Client: My target is an IDEAL domain-containing protein from Bacillaceae: MALQVGDWVYCVNVHQHTFGWLGFIEWIRPPECSVIFVRTRSNQPTRQERRMLLRYLEPAGIEGDWTSSELDVLINLALDTRDEEWFRDLIRRKGSDWVGNAL

My starting binder is a nanobody: QVQLQESGGGLVQAGGSLRLSCAASGYIFRFNVMGWYRQAPGKEREFVAAILRSGRTEYADSVKGRFTISRDNAKNTVYLQMNSLKPEDTAVYYCAAYRFRITGSYEYWGQGTQVTVSS

Co-folded model of the target and the binder:
Amino acid sequence: MALQVGDWVYCVNVHQHTFGWLGFIEWIRPPECSVIFVRTRSNQPTRQERRMLLRYLEPAGIEGDWTSSELDVLINLALDTRDEEWFRDLIRRKGSDWVGNAL
Amino acid sequence: QVQLQESGGGLVQAGGSLRLSCAASGYIFRFNVMGWYRQAPGKEREFVAAILRSGRTEYADSVKGRFTISRDNAKNTVYLQMNSLKPEDTAVYYCAAYRFRITGSYEYWGQGTQVTVSS
């Protein structure tokens, strides 16, 4: 499946400083895109824009849902950066988790 | 706990070939990146080859055209086919694997396998 704007991704270029960093795609102009990175490989908050080749990005979370603990990390980052729109999206994701609904 | 085990190293004459294998055991999942690094005596560990989950490969310039990395995703195993070996390829070869999560990245290394190329 092709990557889309807004997709969460990891940088998988072993030669790049952002190797293993988590971000989301801001715009796509094939073969390039812009990624806003929000977590370093050592789990430190960041907010850095980098231009990337699409072939060096992998979807995050596509193989399964993020855990509740992982979502809480991102929610806390969105609160710390006062990113209200991102916060609302993360809360929506957490609320739509496929945990069986309350009876 | 994930463990990586290399195999296939040994002594070979210059111009010869070897095939290294690296099998992952423990909790089974697809790594984001698997690859090979090498370290000759008295030198820093250097990148050799990597393979992405997509199947895309990267090589160090010194091995491009001679080495081929491949991956069996079902077995969590990566291979390095080394052809046209030179004495300067003599090193301990290490398998590496990377798993990225938003709570942290995991980096795994094998114990290494010796490759010795005689002239």

Where do they meet?

Consultant: Every structure and outcome here is a prediction, with no binding measurements behind it. Numbering runs sequentially along each chain, without an antibody scheme.

The binder's V33, F47, L52, Y98 and F100 cover a largely hydrophobic patch around target Y10, V12, V14 and F19. In the CDR3 loop, R101 and I102 reach toward the target helix carrying E70 and L74, while S105 and E107 hold target R41. CDR2 faces target R55, Y56 and E58. Both chains have an E58.

Client: What does the first round, Y98F/I102P in CDR3, do?

Consultant: The pair is predicted to bind more tightly and becomes the running best. Binder position 98 sheds its hydroxyl and still rests on target F19. Proline at 102 gives up isoleucine's backbone hydrogen bond to target Y10 and contact with L22, keeps W66, E70 and L74, and adds V73. Binder R101 also settles against target E70. Proline may stiffen the loop in a useful shape, but this round cannot separate the two substitutions.

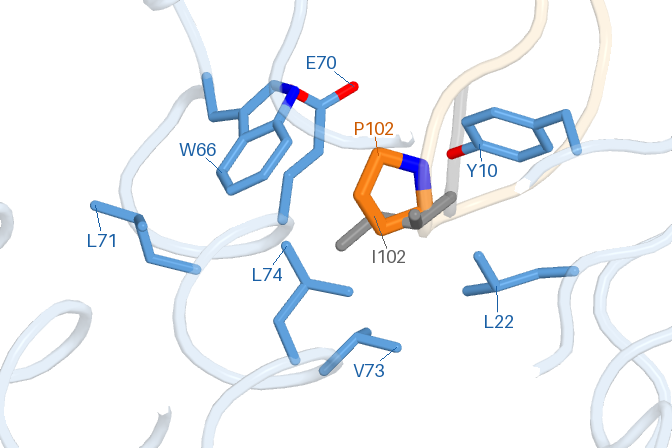
I102P is shown with the old side chain in gray, the new in orange, and target residues including W66, E70, V73 and L74 in blue. Dashes in these pictures mark polar contacts in a single prediction; the text counts only contacts that most of the models share.

Client: What about N32K/E58Q, in CDR1 and CDR2?

Consultant: Predicted affinity is much lower. Binder N32 hydrogen-bonds to target E58; lysine instead lies against target Y10, V12 and E58 and pairs with E63. Binder Q58 trades the hydrogen bond to target Y56 for bonds to N13 and the V14 backbone. Binder R53 also loses its backbone bond to target E58. The original polar arrangement seems to fit better, though either substitution could be responsible.

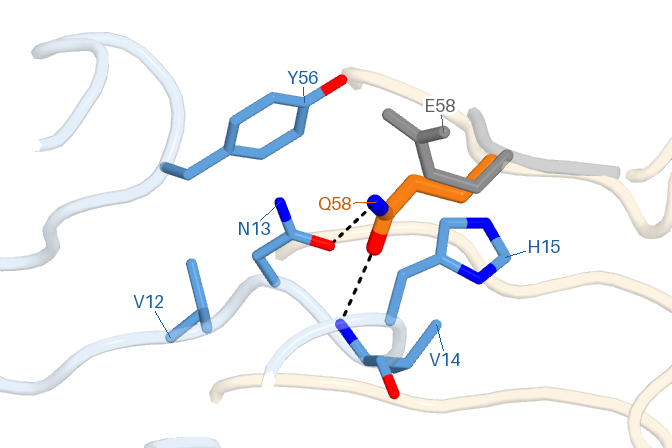
Binder E58Q is shown beside target N13, V14 and Y56.

Client: And F98L?

Consultant: That design is predicted to bind more weakly. Leucine still touches target F19, so the inference is that a flat aromatic ring suits that neighbor better than a branched chain. The backbone bond from binder R53 to target E58 also disappears.

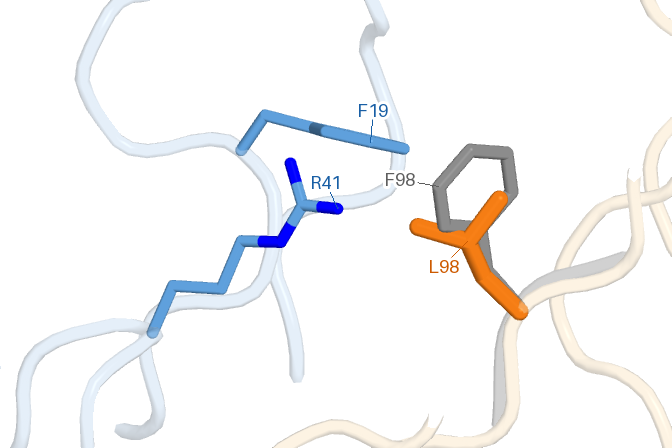
F98L is shown with target F19 and R41.

Client: How does R56D in CDR2 fare?

Consultant: Predicted affinity is higher, and D56 joins the running best. The binder's arginine puts a positive charge beside target R55. Aspartate forms a salt bridge there, and binder E58 gains one to R55 too. Turning repulsion into attraction probably outweighs the loss of hydrogen bonds from binder R53 to target E58 and binder R101 to target D65.

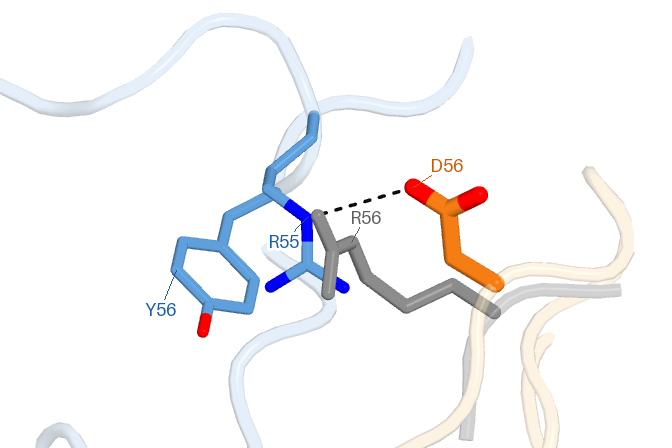
R56D is shown next to target R55 and Y56.

Client: What happens with V33I in CDR1?

Consultant: Predicted affinity is about the same, so valine stays. Isoleucine keeps the contacts with target V12 and F19 and extends to V14. There seems to be room for the extra carbon, but little reward for it.

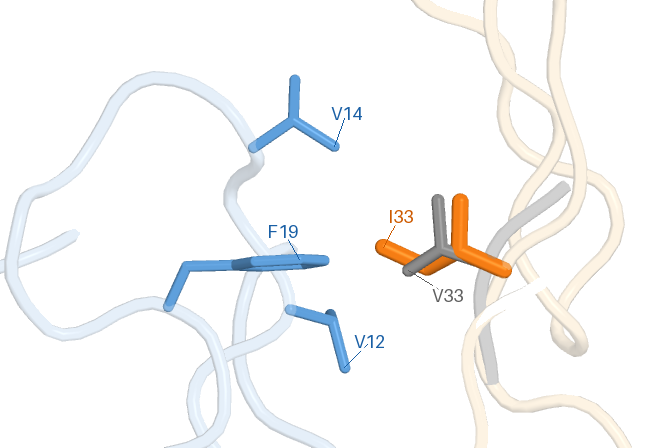
V33I is shown among target V12, V14 and F19.

Client: And F100V in CDR3?

Consultant: The valine version is predicted to bind more weakly. Binder F100 spans target Y10, V12, F19 and G20, whereas valine falls short of V12. Binder V33, F47 and L52 also lose their respective contacts with target F19, V14 and V12. The smaller side chain apparently unsettles the whole patch, despite a new salt bridge between binder R30 and target D65.

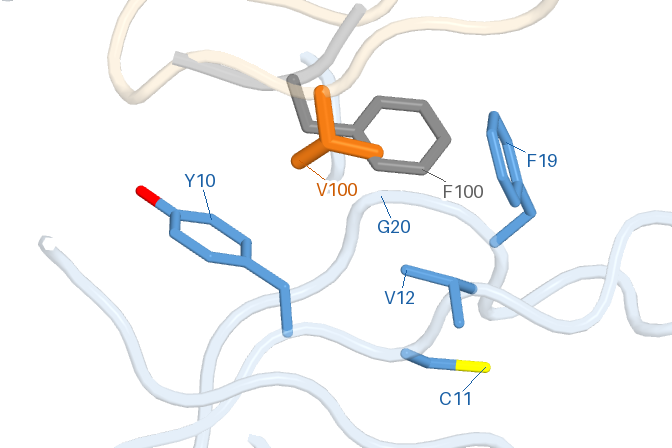
F100V is shown with target Y10, V12, F19 and G20.

Client: What does P102W give?

Consultant: It gives lower predicted affinity. Proline sits against target W66, E70 and L74. Tryptophan keeps L74, reaches W8, L22 and L77, and moves its backbone hydrogen bond from target R39 to Y10. Leaving W66 and E70, or losing proline's rigidity, may cost more than the new surface returns.

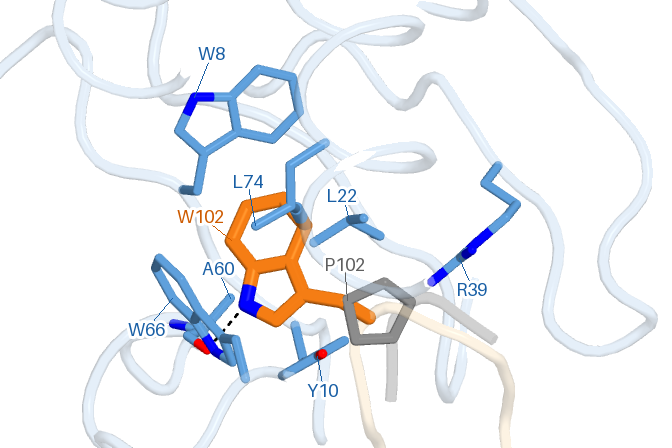
P102W is shown amid target W8, Y10, L22, W66 and L74.

Client: How about R30N in CDR1?

Consultant: Predicted binding is essentially unchanged, and R30 stays. The arginine touches target E63, while asparagine finds no lasting partner, and binder R53 slips off target I62. Those contacts appear to contribute little.

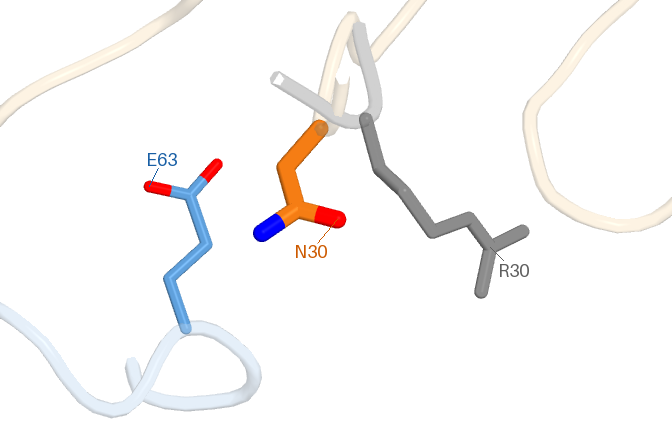
R30N is shown near target E63.

Client: And R99D in CDR3?

Consultant: This one is predicted to bind more tightly and is carried into the running best. The arginine's salt bridge to target E63 goes, and aspartate has no stable contact with the target, so its own contacts don't explain the gain. Elsewhere, binder R53 recovers its backbone bond to target E58, and binder R101 its bond to the target D65 backbone. The benefit may be indirect, through the way the loops settle.

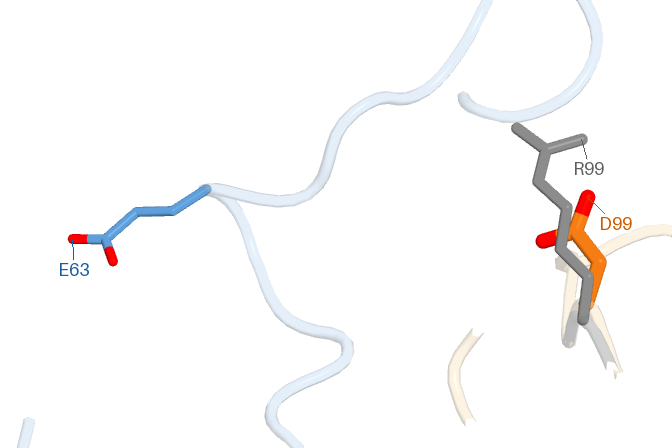
R99D is shown with target E63.

Client: What comes of L52G/S105R, in CDR2 and CDR3?

Consultant: Together they lower predicted affinity. Glycine removes the leucine that covers target V12. Arginine at 105 lies along target G20 and R41 but lacks serine's hydrogen bonds to R41, and it brings like charges together. Binder E58 also moves from target Y56 toward N13 and H15. Either substitution could plausibly account for the decline.

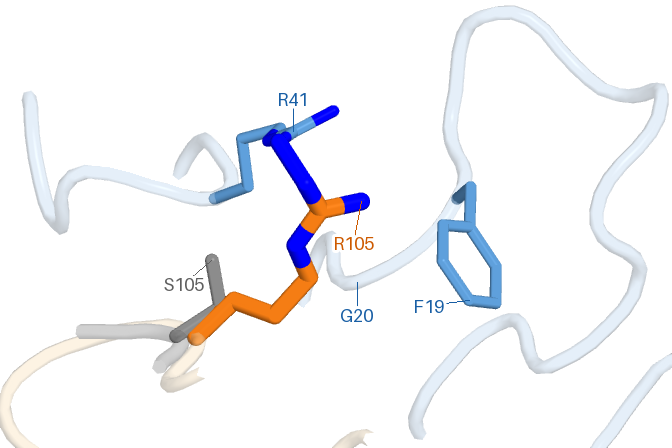
S105R is shown beside target F19, G20 and R41.

Client: What if F98Y restores the starting tyrosine?

Consultant: Predicted affinity hardly moves, so F98 remains. Both rings rest on target F19, and the hydroxyl seems unimportant. That points to I102P as the likely source of the first round's gain, although the surrounding sequence now differs.

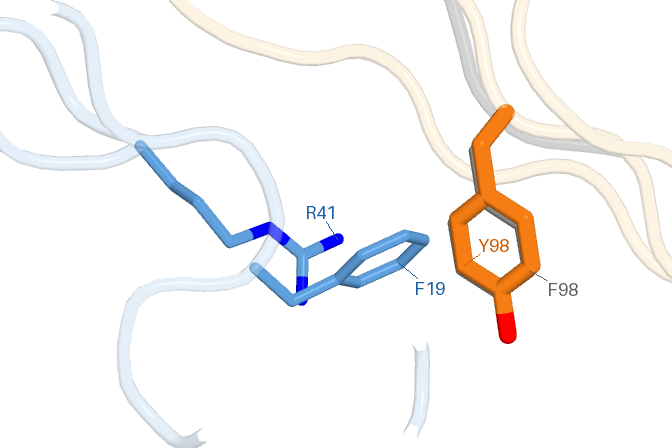
F98Y is shown with target F19 and R41.

Client: How does R101T in CDR3 come out?

Consultant: It is predicted to bind far more weakly. Arginine forms a salt bridge with target E70, lies against W66 and E70, and hydrogen-bonds to the D65 backbone. Threonine keeps the backbone bond to target Y10 and otherwise manages only a hydrogen bond to E70. This acidic stretch probably needs both the reach and the charge of arginine.

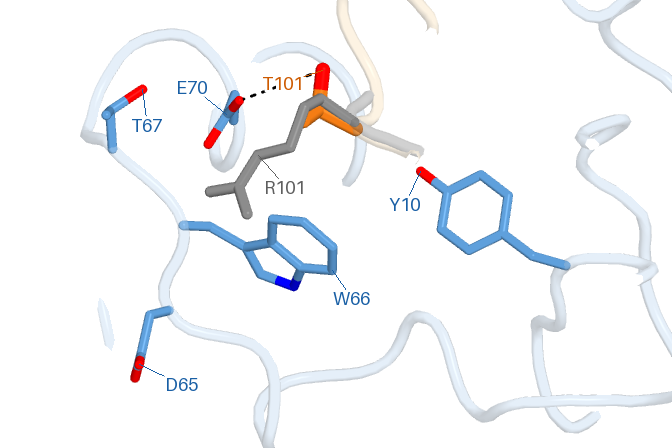
R101T is shown among target Y10, D65, W66 and E70.

Client: And the combination R30S/R101T?

Consultant: Again, predicted affinity is much lower. Binder R30 only grazes target D65, and serine makes no persistent contact. T101 bonds through its backbone to target Y10 and R39, but the arginine's hold on D65, W66 and E70 is gone. Since R101T alone causes a large drop, it is probably the main cause here.

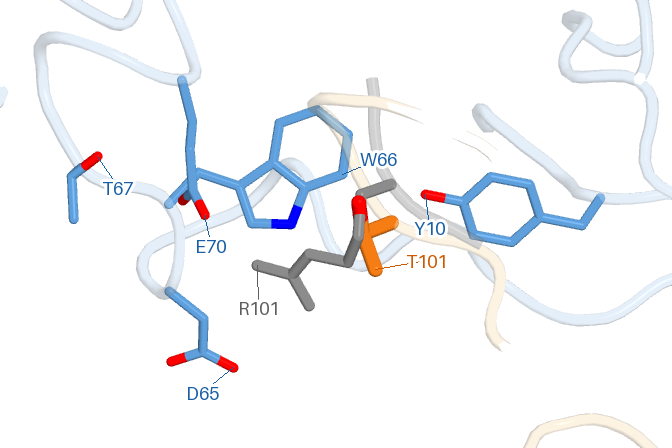
R101T, from the R30S/R101T pair, is shown with target D65, W66 and E70.

Client: What about P102L?

Consultant: The leucine design is predicted to bind much more weakly. It keeps target W66, E70 and L74, exchanges V73 for L22, and adds backbone bonds to Y10 and R39. Next door, however, binder R101 loses its contacts with target D65 and W66, which suggests that proline helps position the arginine. Size alone is an unlikely explanation, because the bulkier tryptophan costs less in its round.

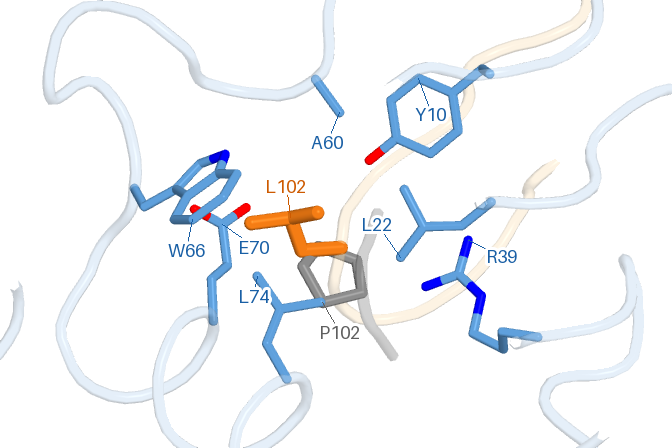
P102L is shown amid target L22, W66, E70 and L74.

Client: What is the effect of A50T in CDR2?

Consultant: There is no clear change in predicted affinity, and alanine stays. Threonine turns a glancing touch on target V14 into fuller contact. Meanwhile binder E58 gains a hydrogen bond to target H15 but loses its salt bridge with R55 and its packing against Y56. These changes may cancel.

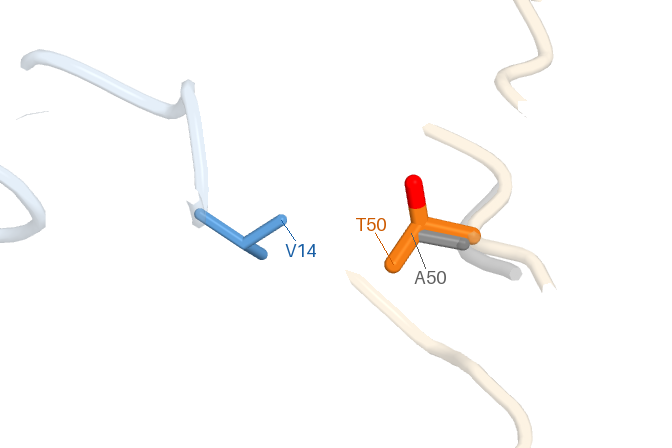
A50T is shown next to target V14.

Client: And F100A/P102N?

Consultant: Predicted affinity is far lower, and the binder shifts on the target. Alanine retains only target F19 from the phenylalanine's contacts. Asparagine leaves target W66, E70, V73 and L74 for E85 and D89, while binder V33 and F47 lose hydrophobic contacts. Removing both nonpolar side chains probably leaves too little to anchor the loop, though their shares of the loss are unclear.

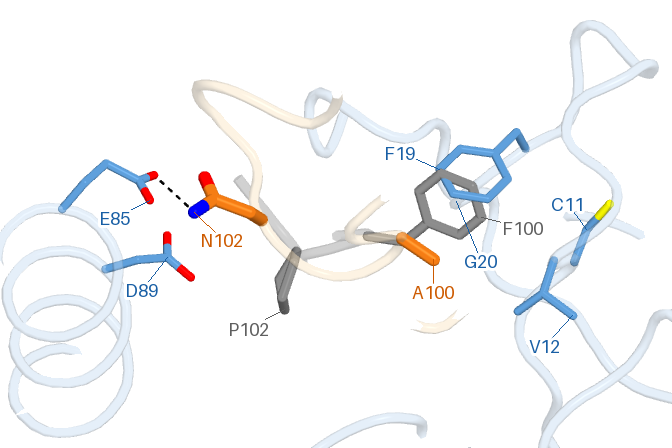
F100A/P102N is shown with the old binder laid onto the new pose, near target V12, F19, E85 and D89.

Client: How does L52F do?

Consultant: It is predicted to bind about as tightly as the running best, which keeps leucine. Phenylalanine still covers target V12 and adds Y56, but binder D56 loses its packing on target R55, and binder S105 loses a bond to the target R41 backbone. The larger group appears tolerated without helping.

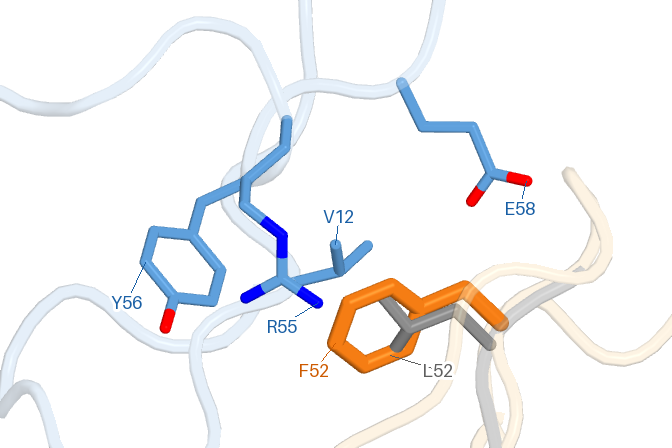
L52F is shown with target V12, R55, Y56 and E58.

Client: What about F100W?

Consultant: With tryptophan, predicted affinity is much lower. It touches the same target residues as phenylalanine, Y10, V12, F19 and G20, so those contacts don't explain the drop. Losses appear in CDR2: binder R53's backbone bond to target E58, and the packing of binder D56 and E58 against target R55 and Y56. The larger ring may nudge the binder out of its seat.

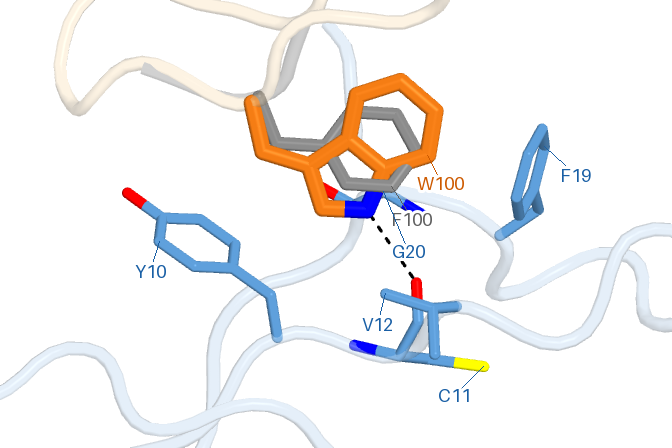
F100W is shown among target Y10, V12, F19 and G20.

Client: Which design is best overall?

Consultant: The one carrying R56D/Y98F/R99D/I102P. It is predicted to bind far more tightly than the start, and its interface is modelled with confidence.

Its sequence is: QVQLQESGGGLVQAGGSLRLSCAASGYIFRFNVMGWYRQAPGKEREFVAAILRSGDTEYADSVKGRFTISRDNAKNTVYLQMNSLKPEDTAVYYCAAFDFRPTGSYEYWGQGTQVTVSS

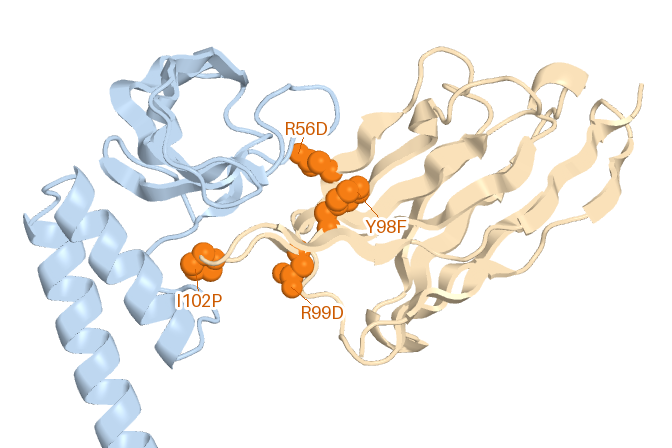
The whole final complex is shown with the target in pale blue, the binder in pale orange, and side chains that differ from the start as orange spheres.

Client: So what does this target want from a binder?

Consultant: The predictions favor a closely fitted CDR3 built on binder F100, R101 and P102. Phenylalanine suits the patch at target Y10, V12 and F19 better than smaller valine or larger tryptophan. Arginine supplies a long, positive side chain for target D65, W66 and E70. Proline sits against the target helix and outperforms leucine and tryptophan.

Around that core, they favor an aromatic ring at binder 98, an acid at 56 facing target R55, and aspartate over arginine at 99. Binder N32, E58 and S105 are worth keeping for their hydrogen bonds, along with a hydrophobic residue at 52, though that evidence comes from paired substitutions. Extra bulk at binder 33, 50 or 52 brings no predicted gain, and position 30 seems to matter little.

They argue against resizing binder 100, shortening and neutralizing 101, replacing the proline, or placing positive charge beside target R55. A new contact is best judged together with what it displaces elsewhere in the interface.